How does a small protein grip a surface where acidic and basic side chains sit among polar loops and exposed hydrophobic groups? It must pair charges and replace the hydrogen bonds of any water it displaces. That is the problem facing a 72-residue minibinder at this site on a ricin B lectin domain-containing protein from Aspergillus.

Target sequence: MAAPLNDFNGPGLYLIQVQHSKKYLDLDDSKKANHTKVQQWGSRKHHEDQKWVVAAAGRDEYLILADKAGTYLTAPEKDREPATGNLTSPTDKHVRWKFVYAEDGAYFIHSVAHPNSVLDVKGISQEDGAPVLVFPLNKQKNQQWKLVPTK

Starting binder: MAEKVIKAIDNVIAELKKMKDKESKKLIKLAKKIKKEIEKDPGNIKKLIESGLLAIEDPNEKGEYQVGVNVR

Predicted structure:
């Protein structure tokens, strides 16, 4: 069979698991509305709202789309604010991300719009519903994400 | 307040030390300088935030701060 690959195996359908809490990047009820909350949440039945299409967008940049809603993981206009789900242009820097290897098979997910910031579970919270921000890179576990392949 | 921010900076330094790459080493040096400025005068926290060198989130459910350094 094919050789084992790391958690990030290029474009595909993934769960995106933060390493401090082991919870998942979650689009609130898979709502299609702009500015829909993006949060960490424990495993849901069938991982509803927790599946993300990762698509290569050129220049080592990626789009991250909610599988059910079809909207984009979107960085806020201002740094240190929450990421949300939005339908917008795929060329917008706010919907573009870069993966940089961290440790133990996990990655930092860098915002193209905010180059010094990464996806970050607010406050290193252990709670379901904690918002996911873009926040300056400090390399703590709440900024490290495993991309877990789904079929 | 200042003690909790300093603890948060120490936590960042500890995690950075695990990485051993050049970027992490630069961030450690910056974090240590910021820590010393806060130890010298807790009032420097506000100045460091305004200058973009320090970012602080509201404390979590355990009263712990998350900090970022080199925000610009």
């Amino acid at each position: 069979m094919a050789a084992p690959l790391n958690d990030f195996n290029g474009p595909g359908l993934y769960l995106i698991q933060v390493q401090h809490s082991k919870k998942y990047l979650d689009l609130d009820d898979s709502k299609k509305a702009n500015h829909t909350k993006v949060q960490q949440w424990g495993s849901r039945k069938h991982h509803e709202d927790q599946k993300w299409v990762v698509a290569a967008a050129g220049r080592d940049e990626y789009l991250i789309l909610a599988d059910k809603a079809g909207t984009y993981l979107t960085a806020p206009e201002k740094d240190r604010e929450p990421a949300t789900g939005n339908l917008t242009s795929p060329t917008d820097k706010h919907v573009r991300w870069k993966f940089v290897y961290a440790e133990d098979g996990a990655y930092f997910i860098h915002s193209v719009a905010h180059p010094n910031s990464v996806l970050d579970v607010k406050g290193i919270s252990q709670e379901d519903g904690a918002p996911v921000l873009v926040f300056p890179l400090n390399k703590q576990k709440n900024q490290q994400w495993k991309l877990v392949p789904t079929k | 307040m200042a003690e909790k921010v300093i603890k948060a900076i120490d936590n960042v330094i500890a995690e950075l030390k695990k990485m051993k790459d050049k970027e992490s080493k630069k961030l450690i040096k910056l974090a240590k300088k910021i820590k010393k400025e806060i130890e010298k005068d807790p009032g420097n926290i506000k100045k460091l935030i305004e200058s973009g060198l320090l970012a602080i989130e509201d404390p979590n459910e355990k009263g712990e701060y998350q900090v970022g350094v080199n925000v610009r």

Effects on binding are assessed from modelled complexes, so structures and outcomes alike are computed, not measured. Each mutant is compared with the parent sequence, the best binder so far, and its substitutions carry forward only if it improves on that parent.

## V12M and A55D

Q: What happens with V12M in the binder's first helix and A55D in its first strand?

A: The mutant is expected to bind about as well as the parent sequence. M12 keeps target N138 but loses Q140, while D55 gives up target P136 and forms a salt bridge with R80. Gains and losses may cancel.

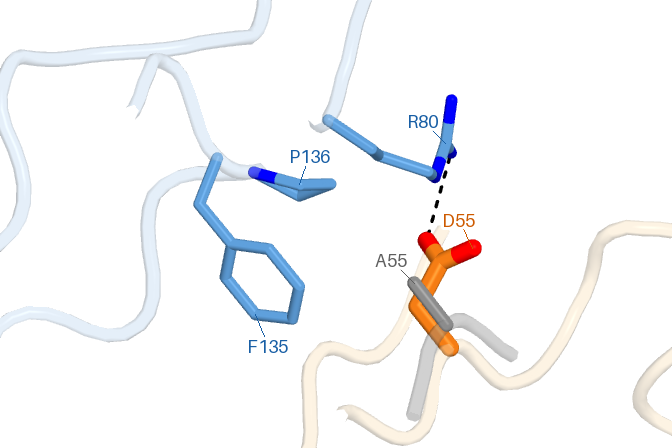
A55D beside target R80, F135 and P136, with the old side chain gray, the new one orange and target residues blue. The close-ups each come from a single predicted structure, whose polar contacts are dashed; a bond that most other predictions lack is treated as absent in the text.

## N11Y

Q: How does N11Y, adding an aromatic ring to the first helix, fare?

A: A weaker binder is expected. N11 only grazes target Q140, and Y11 cannot be placed reliably, so the contacts leave this result unexplained.

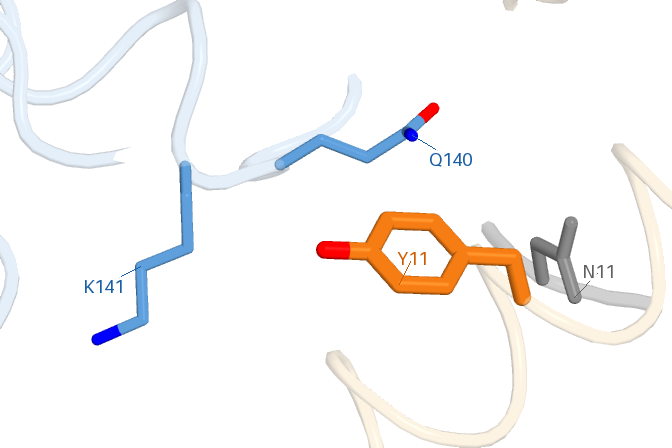
N11Y near target Q140 and K141.

## V12Y and E61R

Q: What about V12Y together with a charge reversal in a loop, E61R?

A: This is expected to be a weaker binder, and its pose is uncertain. V12 normally rests against target N138 and Q140, while E61 hydrogen-bonds to target S125 and the Q126 backbone. Either larger side chain could disturb that fit.

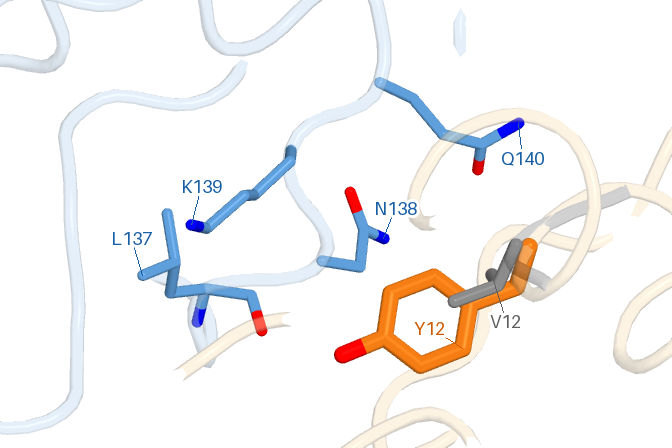
V12Y overlaid on the parent's pose, with target L137, N138, K139 and Q140.

## N60D

Q: What follows when N60D turns a loop amide into an acid?

A: Predicted binding is essentially unchanged. N60 hydrogen-bonds to the backbone of target G123, whereas D60 pairs with target K122, and binder E61 loses its bond to target S125. The new salt bridge seems only to repay what is lost.

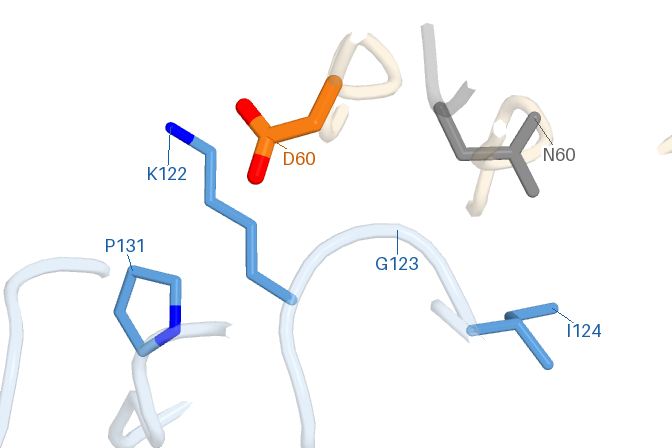
N60D with target K122, G123 and I124.

## E57L and R72I

Q: Suppose E57L and R72I make two charged loop residues hydrophobic?

A: The result is expected to be a weaker binder, with no dependable pose. E57 lies against target K122, L133 and F135 and hydrogen-bonds to the G123 backbone, which a leucine side chain cannot do. R72 merely brushes target N116, but the substitutions are not separated.

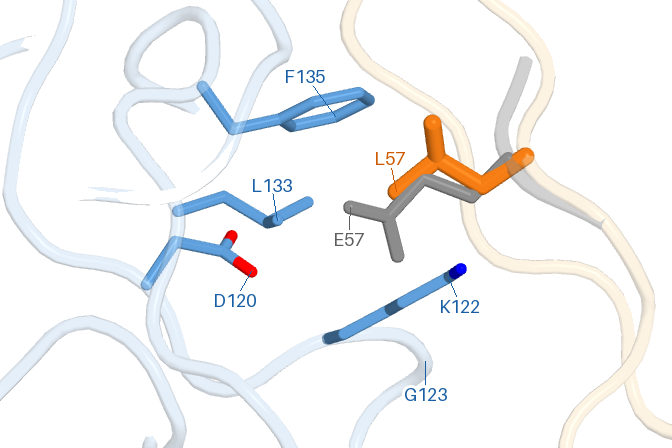
E57L overlaid on the parent's pose, with target D120, K122, G123, L133 and F135.

## E57R and V67L

Q: And E57R, paired with V67L in the second strand?

A: Again, expect a weaker binder. Arginine might seem suited to nearby target D120, yet the model finds no convincing placement. V67 bonds to target N138 through its backbone, which leucine could also do, so added bulk at either position is a possible cause.

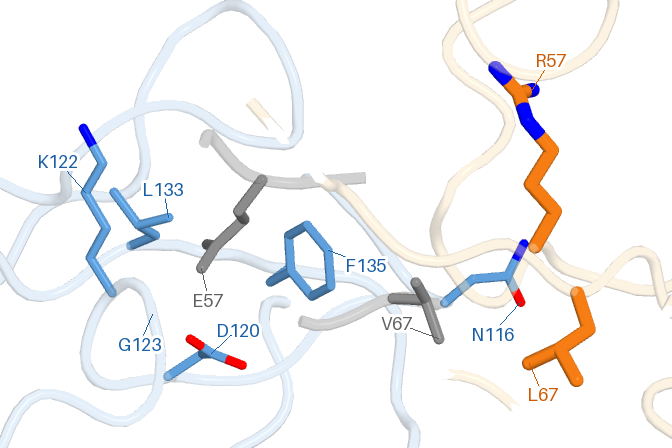
E57R and V67L overlaid on the parent's pose, with target N116, D120, K122 and F135.

## R72N

Q: What does R72N do at the binder's last residue?

A: The mutant is expected to be a comparable binder. Both side chains only skim target N116, suggesting that the positive charge here contributes little.

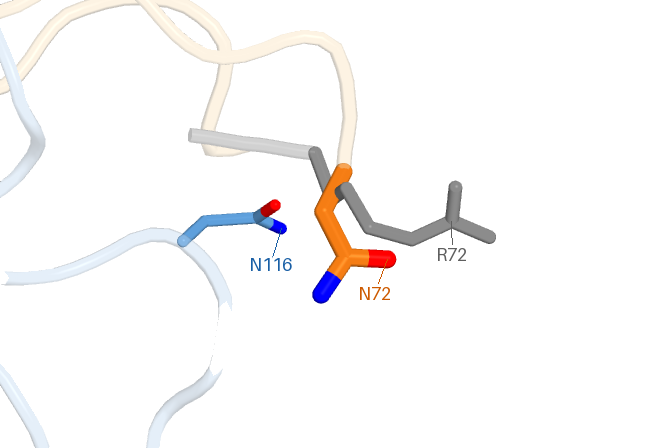
R72N beside target N116.

## D21V and E61N

Q: What if D21V and E61N remove two loop acids?

A: Binding is expected to weaken. Valine cannot reproduce the salt bridge from D21 to target K139, and the shorter N61 may not reach target S125 and Q126. Without a trustworthy pose, both explanations remain tentative.

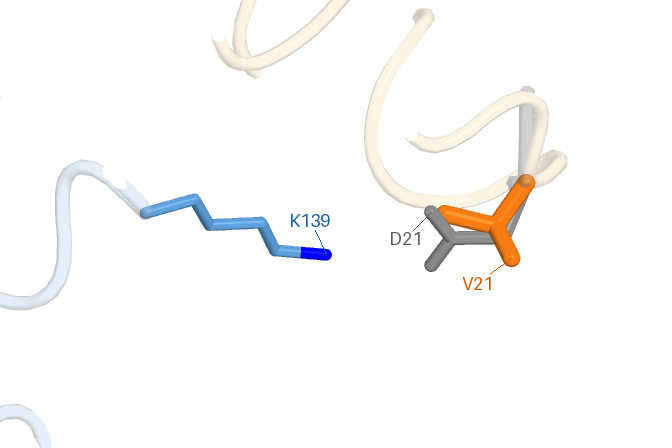
D21V overlaid on the parent's pose, beside target K139.

## E15S and E23A

Q: How does the binder respond to E15S and E23A, in its first and second helices?

A: It is expected to be a weaker binder, and its placement is unclear. E15S removes a negative charge near target E103 but may sacrifice packing against Q140. E23A removes a salt-bridge partner of target K139, another plausible cost.

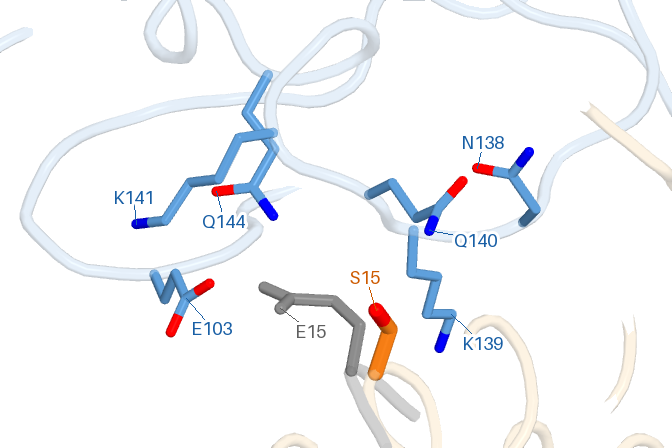
E15S with target E103, K139 and Q140.

## A31L and E57Q

Q: What comes of A31L in the second helix, combined with E57Q?

A: This mutant is expected to be a stronger binder, and it becomes the parent sequence. E57 places a negative charge near target D120; neutral Q57 hydrogen-bonds to it and keeps the G123 backbone bond. That may outweigh the lost contacts of binder E61 with target S125 and binder Q66 with target F135. Neither A31 nor L31 steadily touches the target, though an indirect contribution is possible.

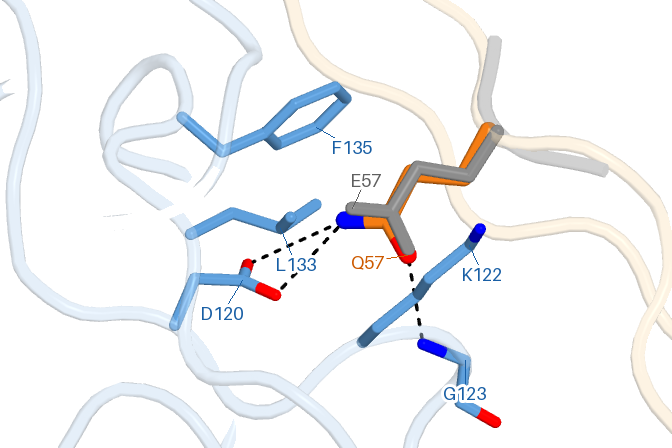
E57Q with target D120, K122, G123, L133 and F135.

## Q66E and N70D

Q: What if Q66E and N70D convert two loop amides to acids?

A: A much stronger binder is expected, and both substitutions join the parent sequence. Like Q66, E66 touches target I124 and hydrogen-bonds to N142, but it adds bonds to target N138 and the G123 backbone, plus packing against G123 and F135. Binder position 70 goes from glancing contact to a salt bridge with target R80.

Binder E61 also gains bonds to target S125 and Q126, while binder Q57 loses its bonds to target D120 and G123. Together, the gains apparently outweigh placing acids near target D120 and D79.

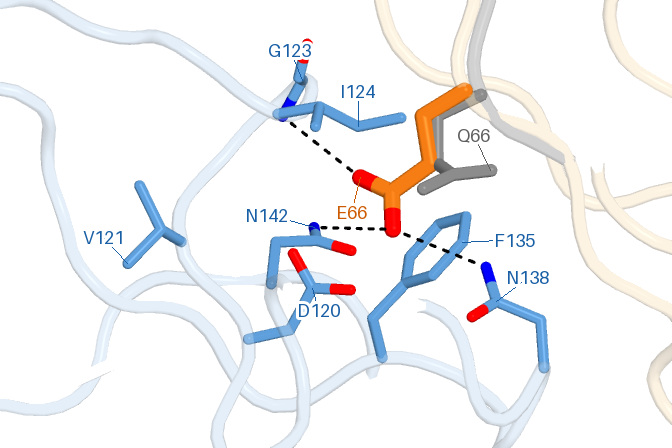
Q66E with target D120, G123, I124, F135, N138 and N142.

## E23H and V69M

Q: How do E23H and the second-strand substitution V69M fare?

A: The mutant is expected to be a much weaker binder. H23 offers target K139 a hydrogen bond in place of a salt bridge, while M69, like V69, hardly meets target P136. The lost charge pair is the likelier cause, though it is not isolated.

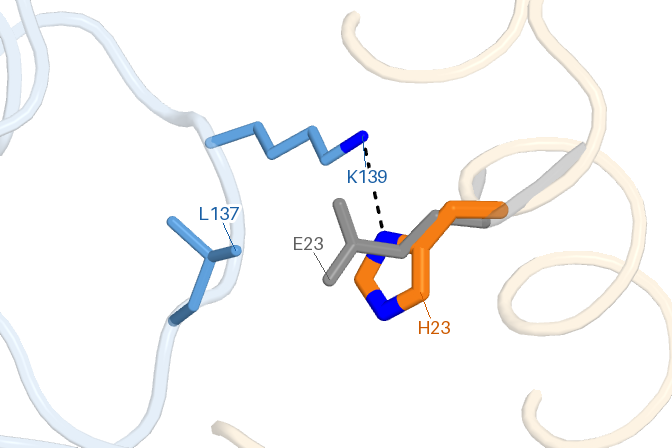
E23H beside target L137 and K139.

## E15L and A55D

Q: What happens when A55D returns, now with E15L?

A: Far weaker binding is expected, with no reliable pose. In the parent, E15 contacts target Q140, and A55 sits against target R80, F135 and P136. Leucine may suit its polar surroundings poorly, or D55, tolerated earlier alongside V12M, may now compete with binder D70 for target R80.

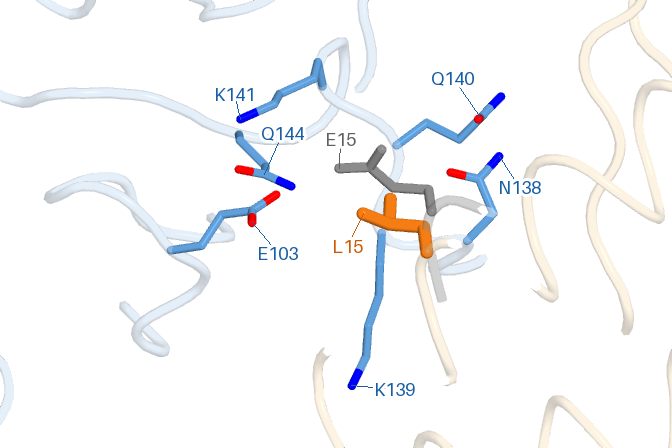
E15L with target E103, K139 and Q140.

## E66D

Q: What is the effect of E66D, which keeps the charge but shortens the side chain?

A: This is expected to be a much weaker binder. D66 still bonds to target N138 and N142 and adds Q140, but loses G123 and F135. Binder Q57 regains its bonds to target D120 and G123 without making up the difference. Glutamate's extra reach appears important.

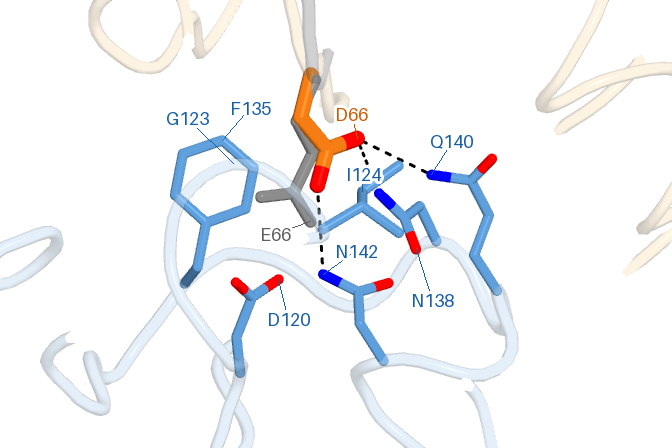
E66D with target G123, F135, N138, Q140 and N142.

## I56N and E61S

Q: What about I56N in the first strand, together with E61S?

A: A far weaker binder is expected, and its position on the target is uncertain. Serine may be too short to preserve the bonds from E61 to target S125 and Q126. I56 scarcely contacts target F135, but a polar replacement could unsettle the binder's own fold.

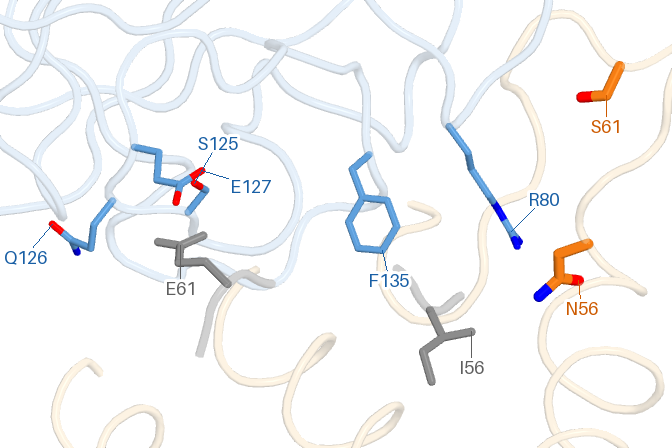
I56N and E61S overlaid on the parent's pose, with target R80, S125, Q126, E127 and F135.

## M19F

Q: What does M19F do in the loop between the helices?

A: The mutant is expected to be a stronger binder, and the substitution is kept. F19 retains methionine's contacts with target E103 and K139 and adds A102 and F108. The broad ring probably covers this partly hydrophobic patch more fully.

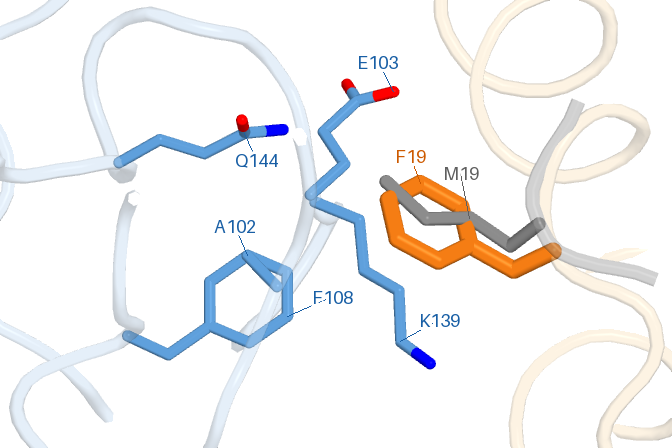
M19F with target A102, E103, F108 and K139.

## What the target wants

The best design carries M19F, A31L, E57Q, Q66E and N70D, and is expected to be a much stronger binder than the starting sequence.

Final binder: MAEKVIKAIDNVIAELKKFKDKESKKLIKLLKKIKKEIEKDPGNIKKLIESGLLAIQDPNEKGEYEVGVDVR

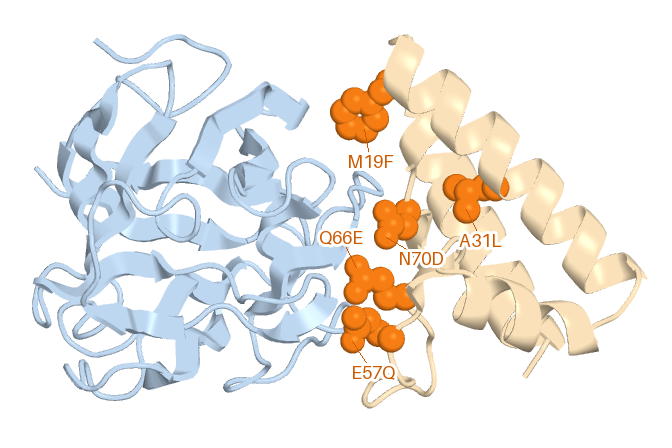
The final complex, with the target pale blue, the binder pale orange and the substituted side chains as orange spheres.

The predictions favor surrounding target K139 with binder acids at 21 and 23, a hydrogen-bonding serine at 24 and hydrophobic packing at 16 and 19, where an aromatic ring also reaches target F108. Along the target loop from G123 to E127, they favor long polar binder side chains: glutamine at 57 and glutamate at 61 and especially 66, which spans to target N138 and N142. Near target R80, they favor alanine at binder position 55 with aspartate at 70.

They disfavor shortening binder E66, placing tyrosine at 11, removing the acids at 15, 21, 23 or 61, and putting leucine or arginine at 57. Single substitutions support the preferences at 11 and 19 and the need for length at 66; the rest are inferred from paired substitutions and modelled contacts.